Interviewer: The target is a haloacid dehalogenase-like hydrolase from Bacteroidales, possibly just one domain of it: MHGGATLALAETVAGLGSMILCNPDEFVVGMQVSGNHISSAHEGDTVRAVGTIIHKGRSSHIWNVDVFTSTDKLVSSVRVVNSILKKR

The starting binder is a nanobody, numbered sequentially along its chain: QVQLQQSGGGLVQAGGSLRLSCAASGRTTKSVLQGWFRQAPGKEREFVGGINWRRGKITYADSVRGRFTISRDDAKATVYLQMNSLKPEDTAVYYCATLGLGDEDDKLKVELIWGQGTQVTVSS

Predicted complex (target, then binder):
């Protein structure tokens, strides 16, 4: 899993995290993803993505998602911004 | 740390059935979402189906809806994927995954953890 794939993984983790936090009458829309690639040499699939909420607002969530290799090397640190919208 | 141990899988003829198991062990982190993904040769890993423990909802990808069923045994901390009416295009490595909520420090964290994968091969 490489550059673009780690951003997609981070979006998935943050999206699922926000869905867990939302009320049943709310849904999640991804707004922005920004990440820093930290390790360049990588041999296998990443086995862990860990999301930490940085800001839990009424209408937005900001997550930091760190992606690690199977040997716990940090591959990527990604900031994800989600909007929280009401269902009609 | 939660660890996921998969079992089941193997070779089966088209139209056949298999049941995959995914047993959780290790640290008792509360799992909120559990699901199954698969990866065919040369393709990206794709979602197959999952269960949201918090809402009690099970969701399936369109390609498997009606043929695959997710179930659980809480006493064994195990989630199952029952695969019926298998087709050659179902051939893939199947991964279970869990998204857990941590934790004790009142910092809200989520962690996606994968099982080791199990091969399913469907021959025509």
């Amino acid at each position: 899993m490489h550059g673009g794939a780690t951003l997609a993984l981070a979006e998935t983790v943050a999206g699922l995290g926000s869905m867990i936090l939302c009320n049943p009458d709310e849904f999640v829309v991804g707004m922005q993803v920004s990440g820093n690639h930290i390790s360049s040499a990588h041999e296998g699939d990443t086995v862990r993505a860990v999301g930490t909420i940085i800001h839990k607002g009424r209408s937005s969530h900001i997550w930091n998602v760190d992606v690690f290799t199977s040997t716990d090397k940090l591959v990527s640190s990604v900031r994800v911004v989600n909007s929280i919208l009401k269902k009609r | 740390q939660v660890q996921l141990q998969q079992s089941g899988g193997g070779l089966v003829q088209a139209g056949g059935s298999l049941r995959l198991s995914c047993a959780a062990s290790g640290r008792t982190t509360k799992s909120v979402l559990q699901g199954w993904f698969r990866q065919a040769p040369g393709k990206e890993r794709e979602f197959v189906g999952g269960i949201n423990w918090r809402r009690g909802k099970i969701t399936y990808a369109d390609s498997v809806r009606g043929r695959f069923t997710i179930s659980r045994d809480d006493a064994k901390a195990t989630v199952y994927l029952q695969m019926n009416s298998l087709k050659p295009e179902d051939t893939a490595v199947y991964y279970c995954a869990t998204l857990g909520l941590g934790d004790e420090d009142d910092k809200l964290k989520v962690e996606l953890i994968w099982g080791q994968g199990t091969q399913v091969t469907v021959s025509s």

What does the site look like?

Designer: Every structure and binding effect here is a computational prediction, not a measurement. The target offers a greasy helix carrying Val13, Leu16, Ile20 and Leu21, and a strand running from Arg48 to Ile54. The binder's Val32, Leu33 and Leu99 rest on the helix, while its CDR3 residues 108 to 112 pair with the strand.

Interviewer: Is the Arg55 to Met variant, in CDR2, predicted to be the better binder?

Designer: No, predicted worse. Arg55 hydrogen-bonds to the backbone of target Cys22 and leans on Pro24. Methionine cannot donate that bond, which may be why the variant has no reliable pose.

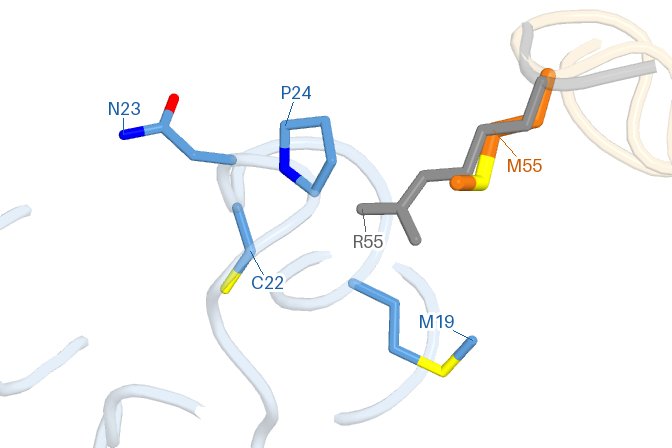
Arg55 to Met, laid onto the earlier pose near target Cys22 and Pro24, with the old side chain gray, the new one orange and target residues blue. These views use one predicted model apiece and draw its polar contacts as dashes; the text follows the consensus of the predictions, so the two can differ.

Interviewer: What is the expected effect of Glu111 to Asp, in CDR3?

Designer: It is expected to diminish binding. Glu111 forms a salt bridge with target Arg48 and touches Val50. Aspartate keeps the charge, yet its placement becomes uncertain, suggesting that reach matters too.

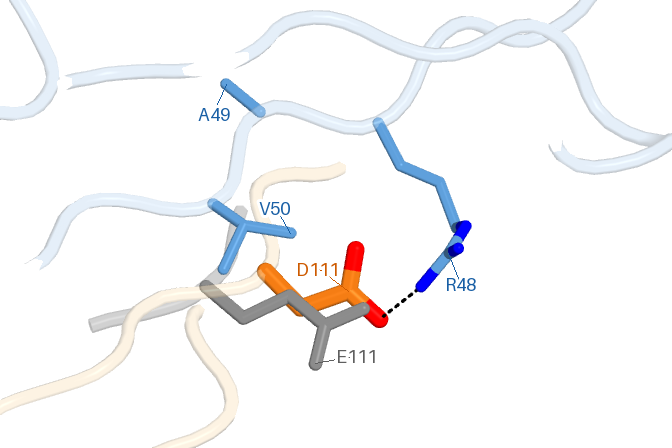
Glu111 to Asp beside target Arg48, Ala49 and Val50.

Interviewer: Does Gly102 to Arg, also in CDR3, improve or worsen binding?

Designer: It improves predicted binding, so this becomes the working design. Neither residue touches the target steadily, and the contacts leave the gain unexplained.

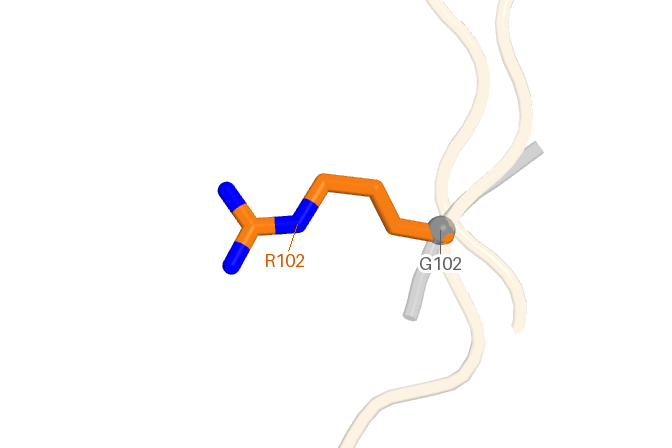
Gly102 to Arg, with no target residue close enough to draw.

Interviewer: Would you expect Leu108 to Asp to loosen the binder's hold?

Designer: Yes, the predicted hold loosens greatly. Leu108 nestles against target Leu21 and Ile53, and shares a backbone hydrogen bond with Ile53. With aspartate, no dependable pose emerges. A charge probably sits poorly among those nonpolar neighbours.

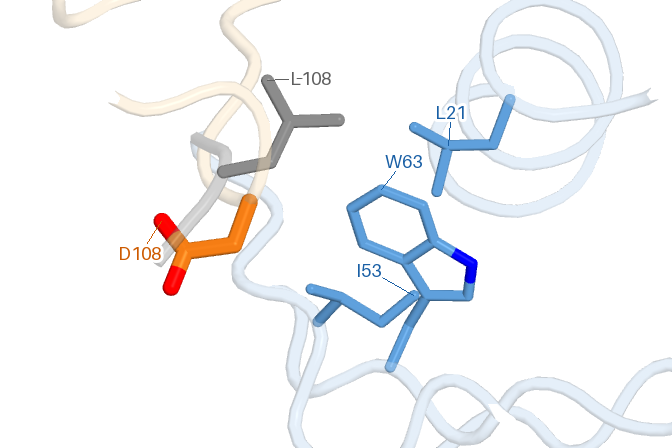
Leu108 to Asp near target Leu21, Ile53 and Trp63.

Interviewer: Say whether Arg54 to Met, in CDR2, raises binding.

Designer: It doesn't; predicted binding falls. Arg54 hydrogen-bonds to the backbone of target Ile20, which methionine only grazes. Binder Leu101 also loses Ile20, although Glu111 settles against target Arg48. The missing hydrogen bond is a plausible cause.

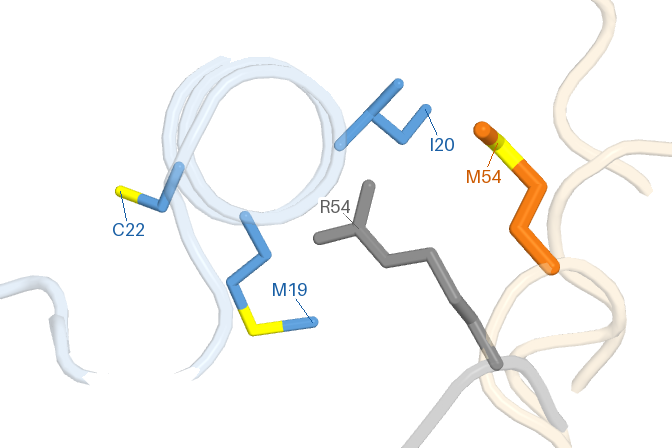
Arg54 to Met near target Met19, Ile20 and Cys22.

Interviewer: With Glu111 to Gly, would you call the binder stronger or weaker?

Designer: Much weaker, by prediction. Glycine has no side chain to meet target Arg48 or Val50, and the pose is uncertain. Its flexibility may also unsettle the strand pairing.

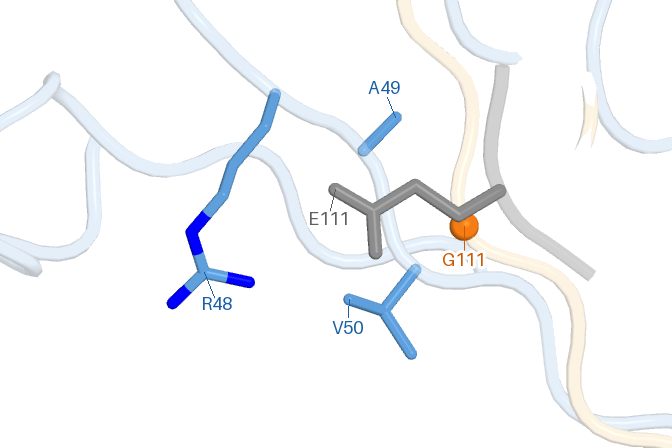
Glu111 to Gly beside target Arg48, Ala49 and Val50.

Interviewer: Is the Arg54 to Ile variant predicted to bind better?

Designer: No, predicted worse, and it cannot be placed reliably. Like methionine, isoleucine offers no side-chain hydrogen bond to the backbone of target Ile20. Greasiness seems a poor substitute here.

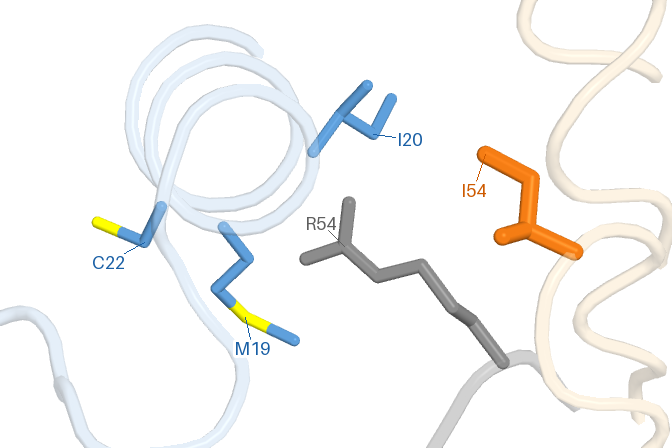
Arg54 to Ile near target Met19, Ile20 and Cys22.

Interviewer: What should we expect from Arg55 to Lys, Glu111 to Lys and Leu112 to Met together?

Designer: They are expected to diminish binding. In the working design, Arg55 lies near the like-charged target Lys87, Glu111 pairs with Arg48, and Leu112 touches Val13. The variant has no trustworthy pose. A lysine facing Arg48 could be repelled, but this trial cannot separate the mutations.

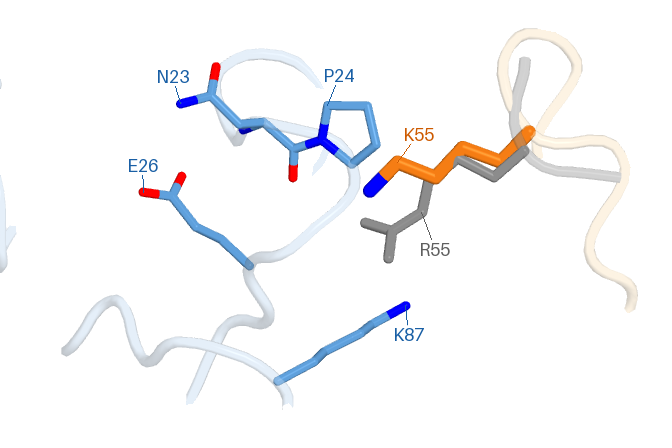
Arg55 to Lys, laid onto the earlier pose near target Asn23, Pro24, Glu26 and Lys87.

Interviewer: Does Leu101 to Tyr, in CDR3, help or hurt?

Designer: It hurts predicted binding. Leu101 lies against target Ile20, whereas the tyrosine variant's position is unresolved. The larger, more polar ring may not fit.

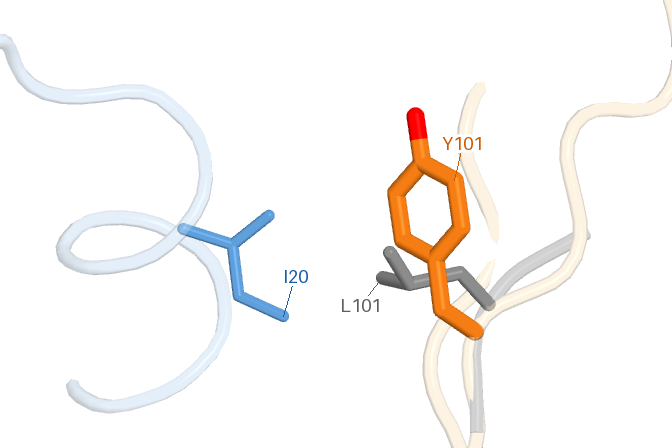
Leu101 to Tyr beside target Ile20.

Interviewer: Would Leu33 to Trp, in CDR1, loosen the hold?

Designer: No, it is predicted to tighten it, and the working design takes it on. Leucine touches target Leu16 and Ile20, tryptophan only Leu16. A broad ring may cover that nonpolar surface better, though the contacts alone don't show it.

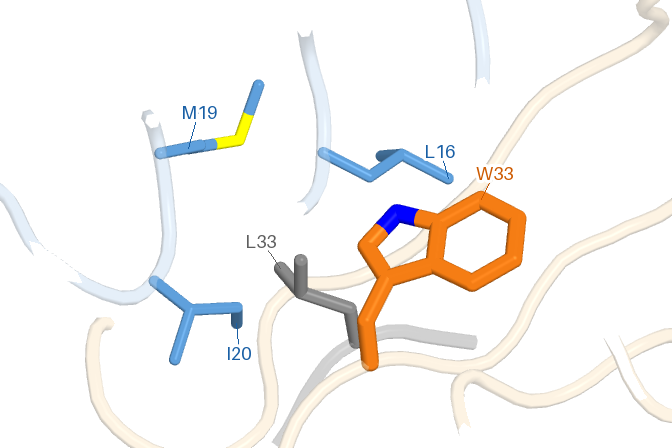
Leu33 to Trp near target Leu16, Met19 and Ile20.

Interviewer: Do Gly56 to Asn, Asp103 to Glu and Leu108 to Asp together raise binding?

Designer: They don't; computed binding drops. Binder positions 56 and 103 make no steady contact before or after. This time Asp108 keeps the backbone bond to target Ile53, touches that residue and forms a salt bridge with target Lys56, but loses Leu21. Binder Lys109 gains contact with target Val50, and Leu112 a backbone bond to Ala49. Those gains evidently fall short. Losing Leu21 could matter, as both Asp108 variants fare worse, though the other mutations may contribute.

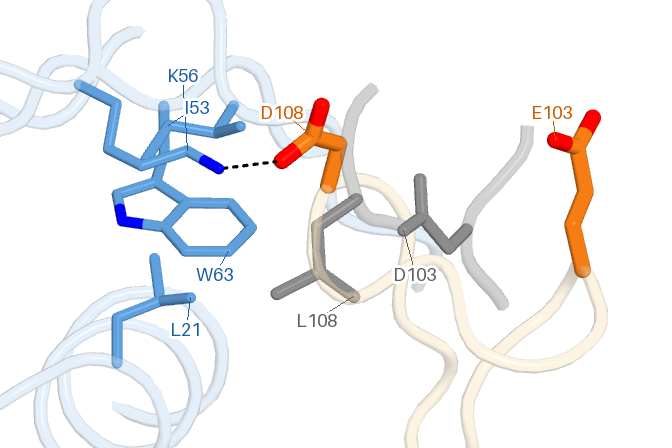
Leu108 to Asp and Asp103 to Glu, with target Leu21, Ile53, Lys56 and Trp63.

Interviewer: Does Asn52 to Phe, in CDR2, give a stronger or weaker binder?

Designer: A stronger one, in the prediction, and it is carried forward. Asparagine just brushes target Met19, while phenylalanine lies across Leu16, Met19 and Ile20. Burying that greasy patch is the likely benefit.

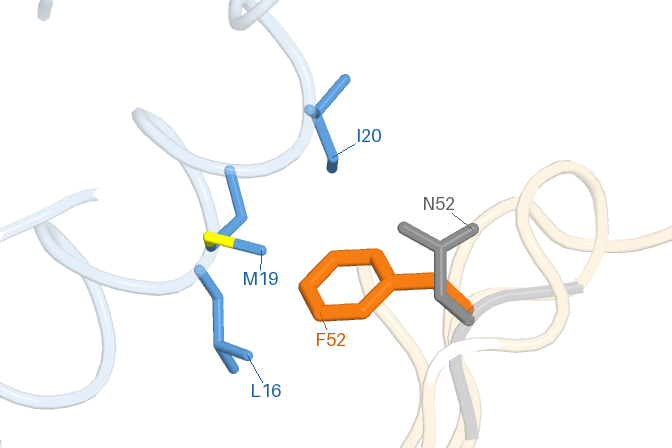
Asn52 to Phe beside target Leu16, Met19 and Ile20.

Interviewer: Is a variant with Val32 to Thr, Asp103 to Arg and Lys107 to Arg predicted to bind better?

Designer: Yes, predicted better, and all three enter the working design. Thr32 touches target Ile20 more lightly than valine does, position 103 still has no steady partner, and Arg107 rests on target Thr52 just as lysine does. Binder Arg102 comes near the like-charged target Arg48. None of this explains the gain, and no single mutation can take the credit.

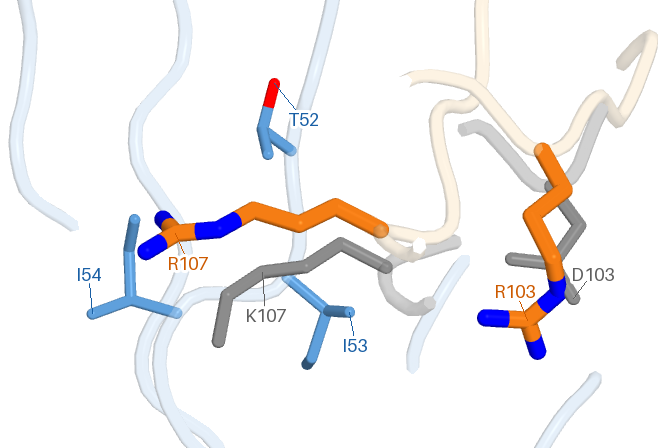
Lys107 to Arg and Asp103 to Arg, with target Thr52, Ile53 and Ile54.

Interviewer: What is the expected effect of Arg107 to Phe?

Designer: Essentially none is expected, so arginine stays. Both side chains lie against target Thr52, suggesting that this contact needs no charge. Elsewhere, binder Arg55 comes close to target Lys87.

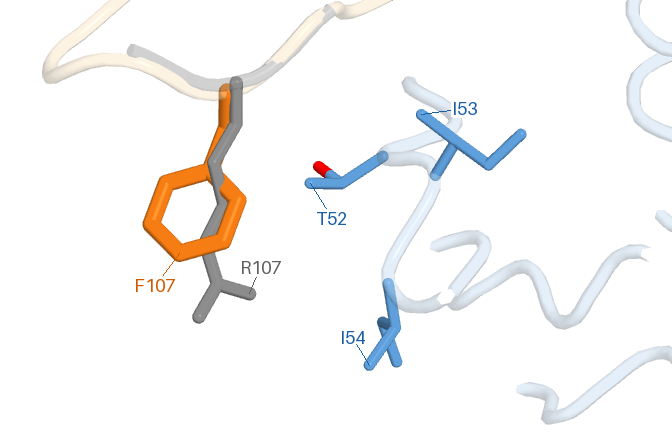
Arg107 to Phe near target Thr52, Ile53 and Ile54.

Interviewer: Does Arg102 to Tyr improve or worsen binding?

Designer: Neither; the prediction looks neutral, and Arg102 remains. Tyrosine removes the like-charge pairing with target Arg48 and skims Val50, while binder Arg55 again nears target Lys87. Arginine's earlier advantage over glycine therefore seems not to depend on charge.

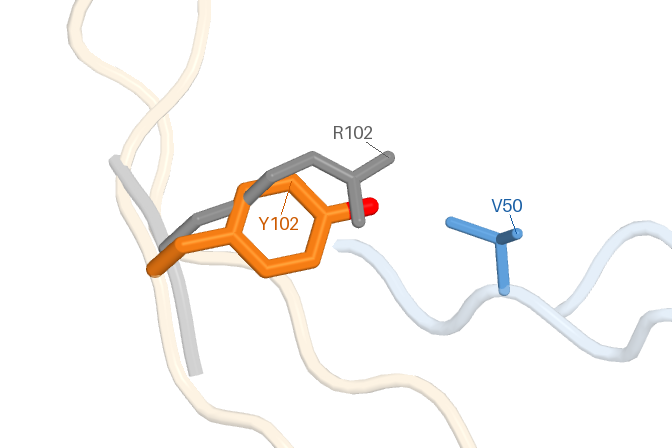
Arg102 to Tyr near target Val50.

Interviewer: Would you expect Trp33 to Lys to loosen the hold?

Designer: Yes, the modelled hold loosens sharply. Tryptophan's contact with target Leu16 gives way to a faint one with Ile20. Binder Phe52 loses Ile20, and Arg55 loses its hydrogen bonds to the backbone of target Met19 and Cys22. A charge on this greasy face appears to disturb neighbouring CDR2 as well.

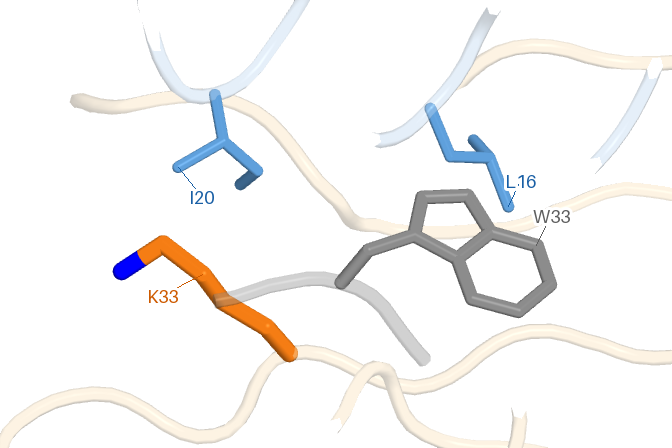
Trp33 to Lys near target Leu16 and Ile20.

Interviewer: Say whether Gly100 to Pro, in CDR3, raises binding.

Designer: It does, by prediction, and it is kept. Neither residue contacts the target steadily. However, binder Trp33 now reaches target Ile20, Leu101 meets Leu21, Leu112 forms a backbone bond with Ala49, and Arg102 is no longer close to Arg48. Proline may stiffen the loop in a useful shape.

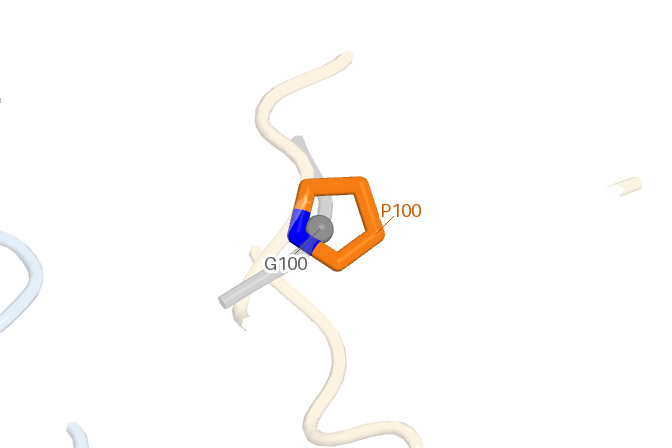
Gly100 to Pro, with no target residue close enough to draw.

Interviewer: Which design is best overall?

Designer: That last one, which is predicted to bind far better than the start, with a confidently modelled interface. It carries Val32 to Thr, Leu33 to Trp, Asn52 to Phe, Gly100 to Pro, Gly102 to Arg, Asp103 to Arg and Lys107 to Arg.

Its sequence is: QVQLQQSGGGLVQAGGSLRLSCAASGRTTKSTWQGWFRQAPGKEREFVGGIFWRRGKITYADSVRGRFTISRDDAKATVYLQMNSLKPEDTAVYYCATLPLRREDDRLKVELIWGQGTQVTVSS

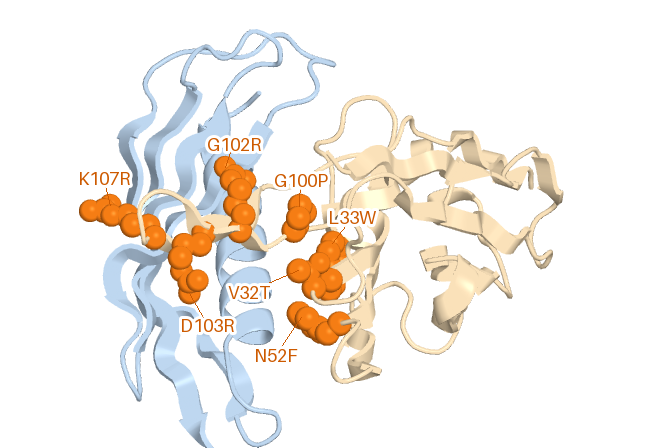
The final complex, with the target pale blue, the binder pale orange and side chains that differ from the start as orange spheres.

Interviewer: So what does this target want from a binder?

Designer: The predictions favor nonpolar cover for the target's Leu16, Met19, Ile20 and Leu21, from aromatic rings at binder positions 33 and 52 and leucines at 99, 101 and 108. They favor arginines at 54 and 55, which can hydrogen-bond to the target backbone around the helix's end. Along the strand, binder Leu108, Val110 and Leu112 pair with target Ile53, Gly51 and Ala49, and position 111 does best with a glutamate reaching target Arg48. Proline suits binder position 100, while 102 and 107 accept either arginine or the aromatic tried there.

The changes to avoid, on these predictions, are lysine at 33, aspartate at 108, tyrosine at 101, nonpolar replacements at 54 or 55, and a shorter side chain at 111.